Design review: a minibinder for a UspA-family nucleotide-binding protein

The binder covers a mixed surface on the target: a strand that pairs with the binder's own strand, a greasy loop beside it, and parts of nearby helices that add both oily and charged side chains. The target is a nucleotide-binding protein of the UspA family, and the sequence shown may be one domain of it. The binder is a 76-residue minibinder.

Target sequence: MAPSNVLVALDGSPLAEDALAHALETFECRVTVLNVVTPIDGSMSEGGIVGADEERRQSARERTEQIVERVSTDQDDDRTVETVVEVGDPAEAILSFVDEHDVDHVVIGSHGGDRGRLARRLLGTVTTAVVGEAPVTVTVVR
Starting binder sequence: SYELPEPKPYNSKTGKYEPNPDFSVKVTYKNGKEYITIEAKKIGSAEAEIKDDTLDVYVTDKDGNKYIFEFEKKKQ

The predicted pose of the binder on its target:
Amino acid sequence: MAPSNVLVALDGSPLAEDALAHALETFECRVTVLNVVTPIDGSMSEGGIVGADEERRQSARERTEQIVERVSTDQDDDRTVETVVEVGDPAEAILSFVDEHDVDHVVIGSHGGDRGRLARRLLGTVTTAVVGEAPVTVTVVR
Amino acid sequence: SYELPEPKPYNSKTGKYEPNPDFSVKVTYKNGKEYITIEAKKIGSAEAEIKDDTLDVYVTDKDGNKYIFEFEKKKQ
């Protein structure tokens, strides 16, 4: 069954463009890009903390929109790709989004382990959590 | 791009090569990248490992069955 609502998760992986490109090439349905930014430790000042998180959220949105524009242009794809930026834990944010928005397929980039001892592993920590807990099909790009 | 033939998974709990209708694993190569698609309802965990002759995908379901998909790499 072909999916009707695909989520591309940007978890800080440098494979974000590859994940989005795969989604747009493979599926002709709605695609949403979710970029999750980890919060900054705010022990110094709440006012500064709020401003710093909002600035990071805005910067992430701009980078995400640039990625979407570049990939869509390269593939001559004219779909409107919704971009969403959240601050929080990546695995929890991805899983909540899947549940709340009736996502039926997740595409996520994954480095695998560190260089060296874990280089042969294909799935990172966030990806492993998403594959294990998501109630939908997951494609991992490495 | 090309899709590797899906192997019959080995179930280490039963000691048999047998499919599980509740999930499947697909591996596709494109531009030197591997795309691993896991079709399942809430499995317990999955991992993948590159070996000399195979790409292995390990799936543990919620009942504790452990499946090994050994995809053979094509020679070019």

In the starting design, binder residues E34, I36 and I38 paired backbone to backbone with target R142, V140 and V138. Binder A48 and I50 did the same with target L122 and R120. Binder Y35, I36, I38, I43, A48, I50 and L55 supplied most of the packing, while K30 and K33 formed salt bridges with target E25 and D18.

All structures and binding effects here are computed estimates, not measurements, and only experiments could confirm them. Each variant was built on the best design so far and took its place only if predicted to be better.

1. The first variant changed E to D at position 47, on the binder's third strand. E47 had made only light contact with target R121 and L123. The calculation neither favored nor disfavored the replacement, so the starting design stayed in place. D47 lightly touched target L122, L123 and T128, while binder L55 lost its packing on L122. Aspartate keeps the charge on a shorter side chain, which may be why little changed.

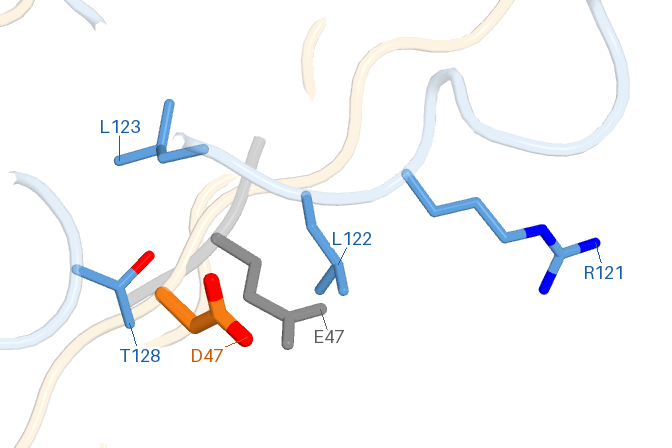
E to D at position 47, with the old side chain gray, the new one orange and target residues R121, L122, L123 and T128 blue. These views use one predicted model apiece and draw its polar contacts as dashes; the text counts only contacts that most of the models share.

2. Next came A to N at position 40, in a binder loop. A40 sat lightly against target A134, P135 and V136. The variant was much less likely to bind, by the model, and was not carried forward. No reliable placement on the target emerged, so there are no new contacts to read. Asparagine is larger than alanine, and a lack of room is one possible reason.

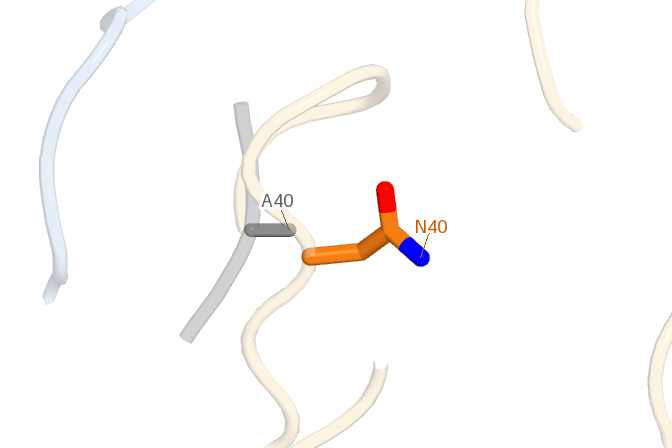
A to N at position 40, laid onto the earlier design's pose, with no target residue close enough to be drawn.

3. The same loop position was then changed from A to L, again starting from A40's light contacts with target A134, P135 and V136. Predicted affinity was far lower, and the best design so far was kept. Once more the model gave no trustworthy pose. Leucine is greasy where asparagine is polar, so the added size they share is the likelier problem.

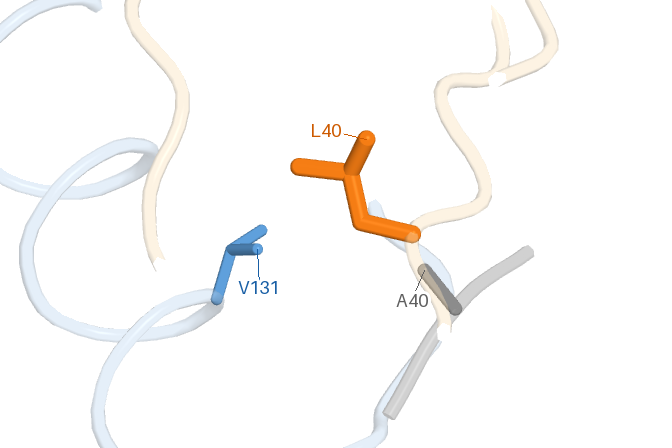
A to L at position 40, with target residue V131 drawn.

4. This variant carried I to P at position 36, in the middle of the binder's second strand. I36 packed on target L122 and paired through its backbone with V140. The calculation strongly disfavored the replacement, which was dropped, and the binding pose could not be predicted with confidence. Proline fits poorly into paired strands, so losing the pairing with V140 is a likely cause.

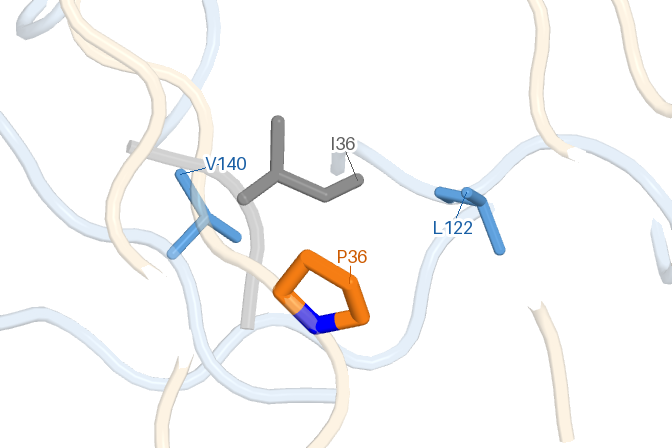
I to P at position 36, laid onto the earlier design's pose, with target residues L122 and V140.

5. At position 30, on the first strand, K was changed to N. K30 had formed a salt bridge with target E25. Predicted affinity was about the same, and the best design so far did not change. N30 held no lasting contact with the target, though binder A48 gained packing on L123. Asparagine has no charge to offer E25, yet the model assigned little cost to losing that salt bridge.

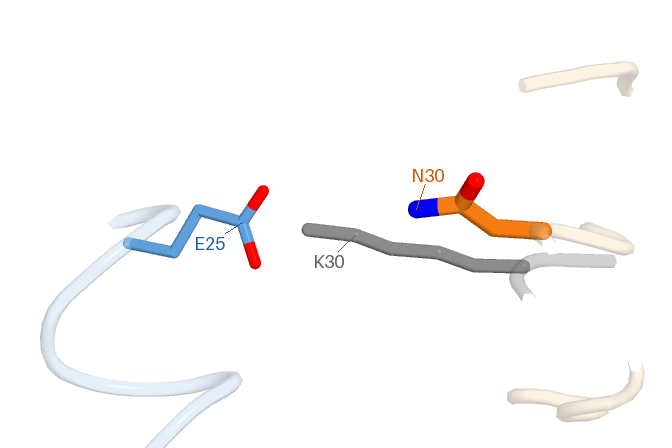
K to N at position 30, with target residue E25.

6. The following variant replaced K with G at position 42, in the loop near target A134 and P135. K42 had no lasting contact with the target. By the model, the variant was much less likely to bind, and it was set aside. Its pose was not dependable either. No lost contact explains this, but glycine is unusually flexible, and a looser loop may be part of the answer.

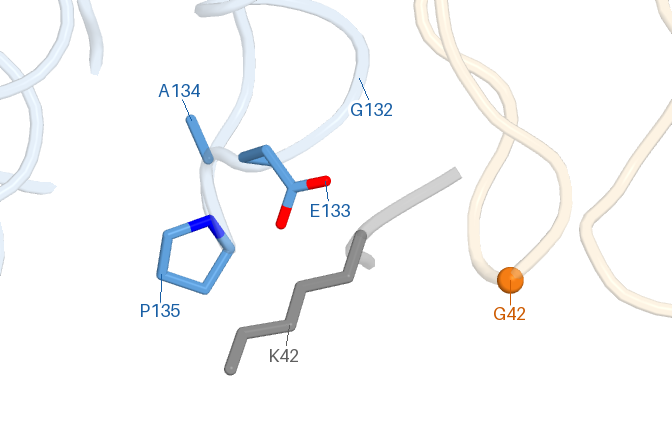
K to G at position 42, laid onto the earlier design's pose, with target residues G132, E133, A134 and P135.

7. E was changed to Y at position 34, on the second strand, where the old residue's listed contact was backbone pairing with target R142. The calculation favored this replacement, and the variant became the best design so far. Y34 kept the pairing with R142, and neighboring binder K33 gained packing on target L15. Tyrosine swaps a charge for a large aromatic ring, but the contacts do not show clearly why that helped.

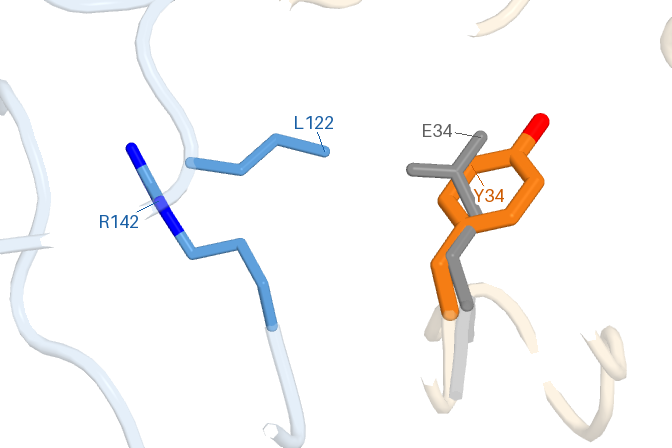
E to Y at position 34, with target residues L122 and R142.

8. With Y34 in place, I was changed to V at position 50, on the third strand. I50 packed on target L122 and made backbone hydrogen bonds with R120. Predicted affinity was higher, so V50 was carried forward. V50 still packed on L122 and paired with R120, while binder I43 lost its packing on V131. Valine is slightly smaller and just as greasy, which may suit the site, though the contacts alone do not explain the gain.

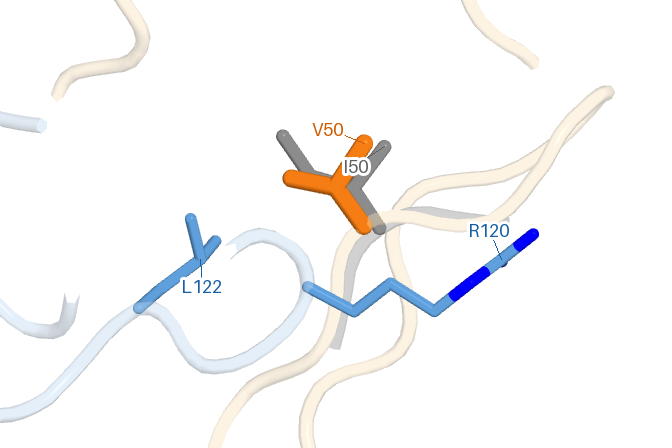
I to V at position 50, with target residues R120 and L122.

9. Position 40 was revisited with A to Q. In the best design so far, A40 packed on target V131 and A134. The variant was disfavored by a wide margin in the calculation, and A40 stayed. Q40 packed on V136 instead, the binder shifted on the target, and binder K41 lost its packing on P135. As with asparagine and leucine, the larger side chain probably did not fit.

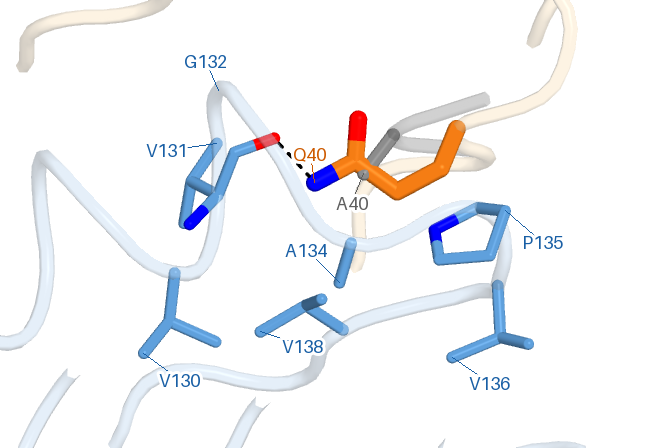
A to Q at position 40, with target residues V130, V131, G132, A134, P135, V136 and V138.

10. E to D at position 47 was tried again, now beside Y34 and V50. E47 touched target L123 only lightly. This time predicted affinity was far lower, and the replacement was rejected. The D47 side chain gained a hydrogen bond to the backbone of L123, but binder I36 and L55 both lost packing on L122. Those greasy losses may have outweighed the new bond.

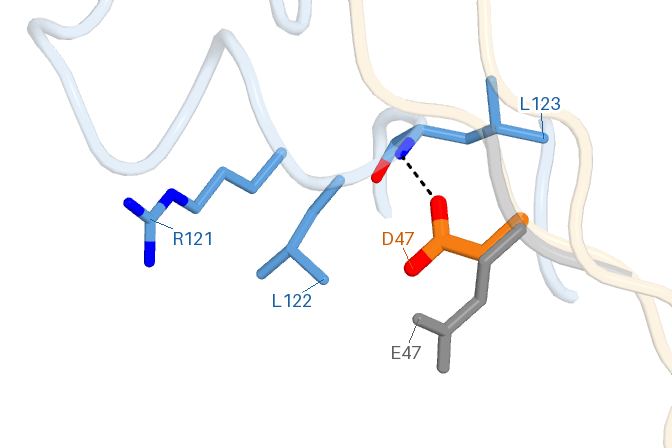
E to D at position 47 in the later design, with target residues R121, L122 and L123.

11. The same shortening, E to D, was made at position 49, where the old residue packed on target R120. The model rated the variant much less likely to bind, and E49 was retained. D49 only grazed R120, V50 lost its backbone pairing with R120, and L55 lost its packing on L122. Aspartate has the same charge but less reach, a plausible reason for the weaker hold on this arginine.

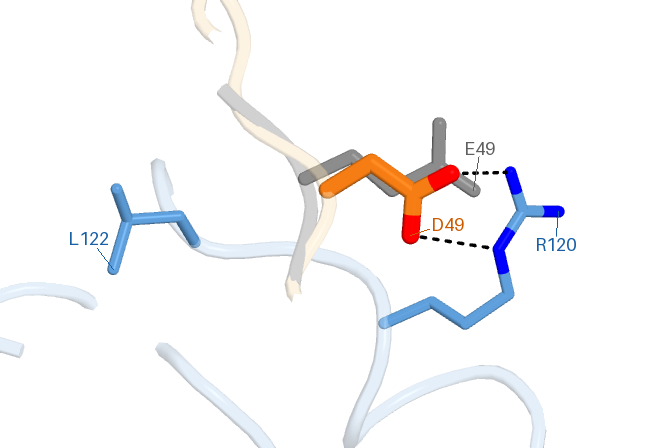
E to D at position 49, with target residues R120 and L122.

12. At position 48, also on the third strand, A was changed to I. A48 packed on target L122 and paired with its backbone. The calculation favored the variant, and I48 joined Y34 and V50 in the best design so far. I48 packed on L123 and V140, the E47 side chain bonded to the backbone of L123, and V50 packed on R142. Some contacts were lost, including I36 on L122 and V50's pairing with R120. The larger greasy side chain probably suits L123 and V140.

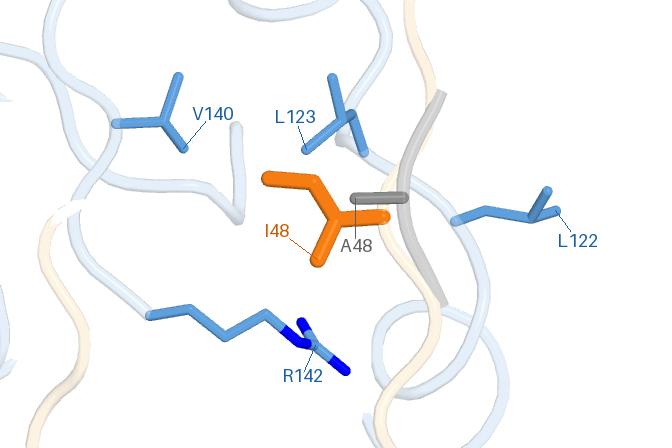
A to I at position 48, with target residues L122, L123, V140 and R142.

13. V was then changed to D at position 50, where the old residue packed on target R142. Predicted affinity was lower, and V50 was kept. D50 still packed on R142 and added a salt bridge to it, while binder A40 lost its packing on A134. An extra salt bridge would normally look helpful, so the contacts do not account for this result.

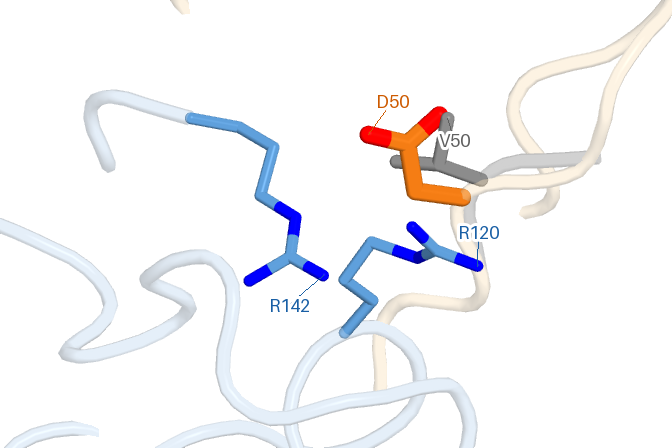
V to D at position 50, with target residues R120 and R142.

14. The next replacement was E to R at position 49. E49 packed on target R121 and formed a salt bridge with it. By the model, the variant was much less likely to bind, and it went no further. R49 only brushed L122, A40 lost its packing on A134, and E47 lost its bond to L123. Putting a positive charge beside target arginines probably replaced attraction with repulsion.

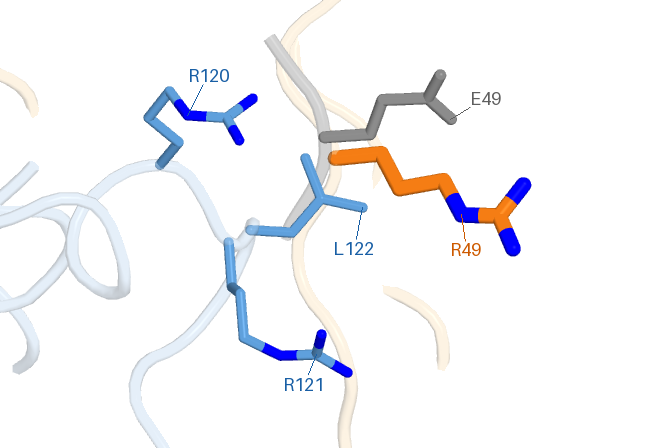
E to R at position 49, with target residues R120, R121 and L122.

15. A was changed to T at position 46, near the start of the third strand, where the old residue lightly touched target L123 and V131. The calculation disfavored this strongly, and A46 remained. T46 actually packed more firmly on V131, so the contacts do not explain the drop. Threonine is larger and more polar than alanine, and either trait could be at fault.

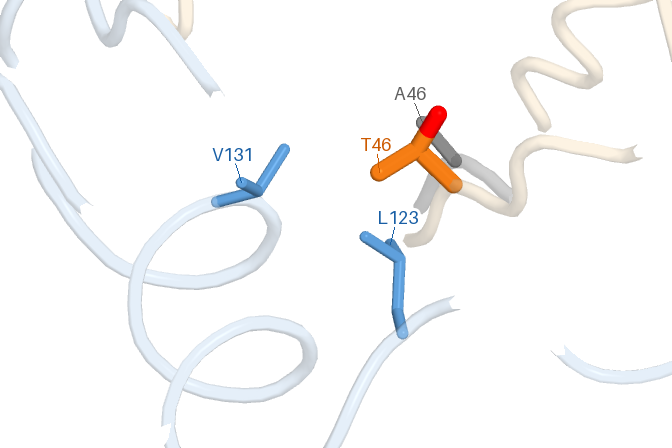
A to T at position 46, with target residues L123 and V131.

16. Position 33, on the second strand, went from K to E. K33 packed on target L15 and D18 and formed a salt bridge with D18. Predicted affinity fell, and K33 was kept. E33 still packed on L15 but placed a negative charge close to the negative D18, so repulsion in place of attraction is the likely reason.

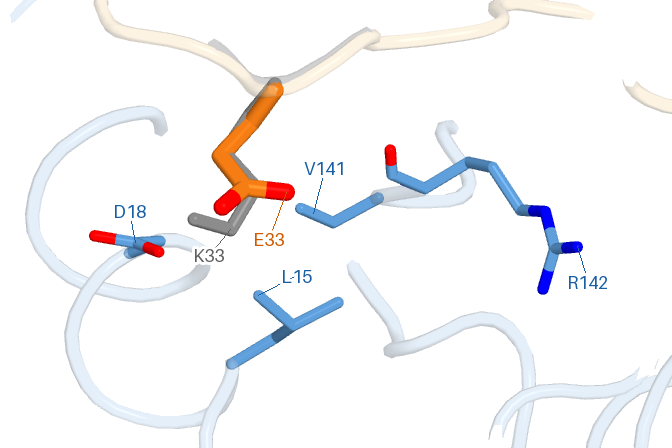
K to E at position 33, with target residues L15, D18, V141 and R142.

17. I was replaced by Y at position 38, where the old residue paired through its backbone with target V138. The variant was less likely to bind, by the model, so I38 stayed. Y38 kept the pairing and packed on V131 and V140, and K42 and I43 gained contacts as well. However, A40 lost its packing on V131 and A134, and I48 lost V140. The bulky ring may have pushed these neighbors aside.

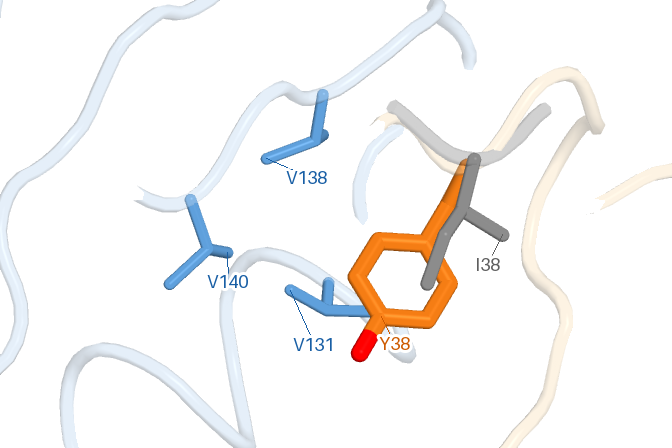
I to Y at position 38, with target residues V131, V138 and V140.

18. This variant changed I to Y at position 48, where the old residue packed on target L123 and V140. It was disfavored by the calculation, and I48 was kept. Y48 formed hydrogen bonds to S110 and R142 and packed on S110, L123 and R142, but no longer on V140. The new polar contacts may not have repaid that greasy loss.

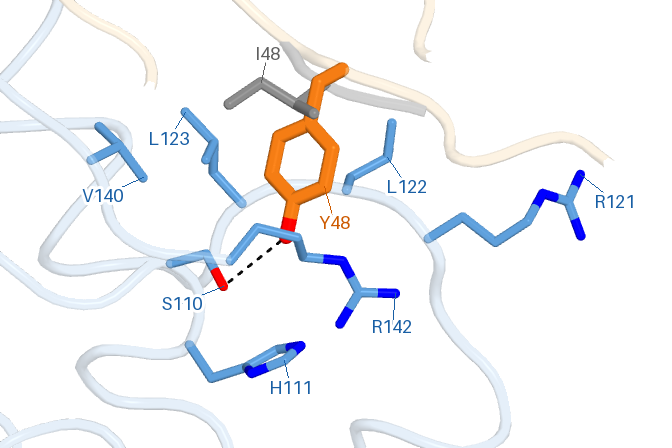
I to Y at position 48, with target residues S110, H111, R121, L122, L123, V140 and R142.

The overall best design carries Y34, V50 and I48, and its predicted affinity is far higher than that of the starting design.

Final binder sequence: SYELPEPKPYNSKTGKYEPNPDFSVKVTYKNGKYYITIEAKKIGSAEIEVKDDTLDVYVTDKDGNKYIFEFEKKKQ

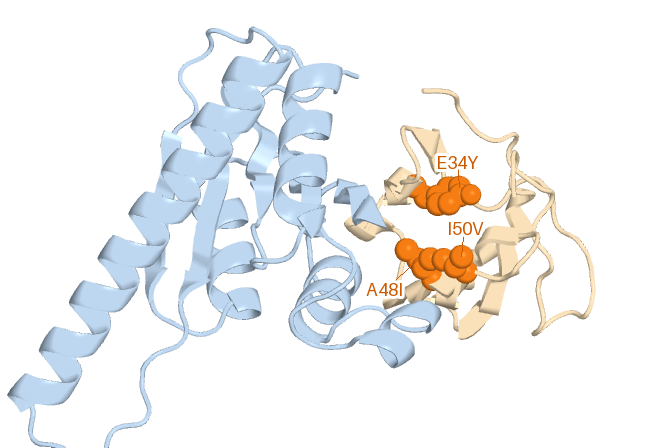
The whole final complex, with the target pale blue, the binder pale orange and the side chains that differ from the start shown as orange spheres.

What this target wants from a binder, as far as the predictions show, begins with a strand that pairs with target V138, V140 and R142. Binder positions 34, 36 and 38 do this in the final model. Proline at 36 was strongly disfavored, tyrosine was favored over glutamate at 34, and isoleucine was favored over tyrosine at 38.

On the third strand, the predictions favor greasy side chains of moderate size: isoleucine at 48, against L123 and V140, and valine at 50, near R142. Glutamate is the better choice at 49, where it faces target arginines; both a shorter acid and a positive charge were predicted to be much worse. Glutamate at 47 also looks worth keeping, although aspartate there made little difference in the starting design. Lysine suits position 33, opposite D18, while the salt bridge from K30 to E25 appears dispensable.

The loop calls for restraint. Alanine at 40 was predicted to be far better than asparagine, leucine or glutamine, which points to tight space near A134. Threonine at 46 and glycine at 42 are also best avoided, though the reasons are less certain. An added contact is no guarantee of a gain: several variants made new ones and were still predicted to bind less well.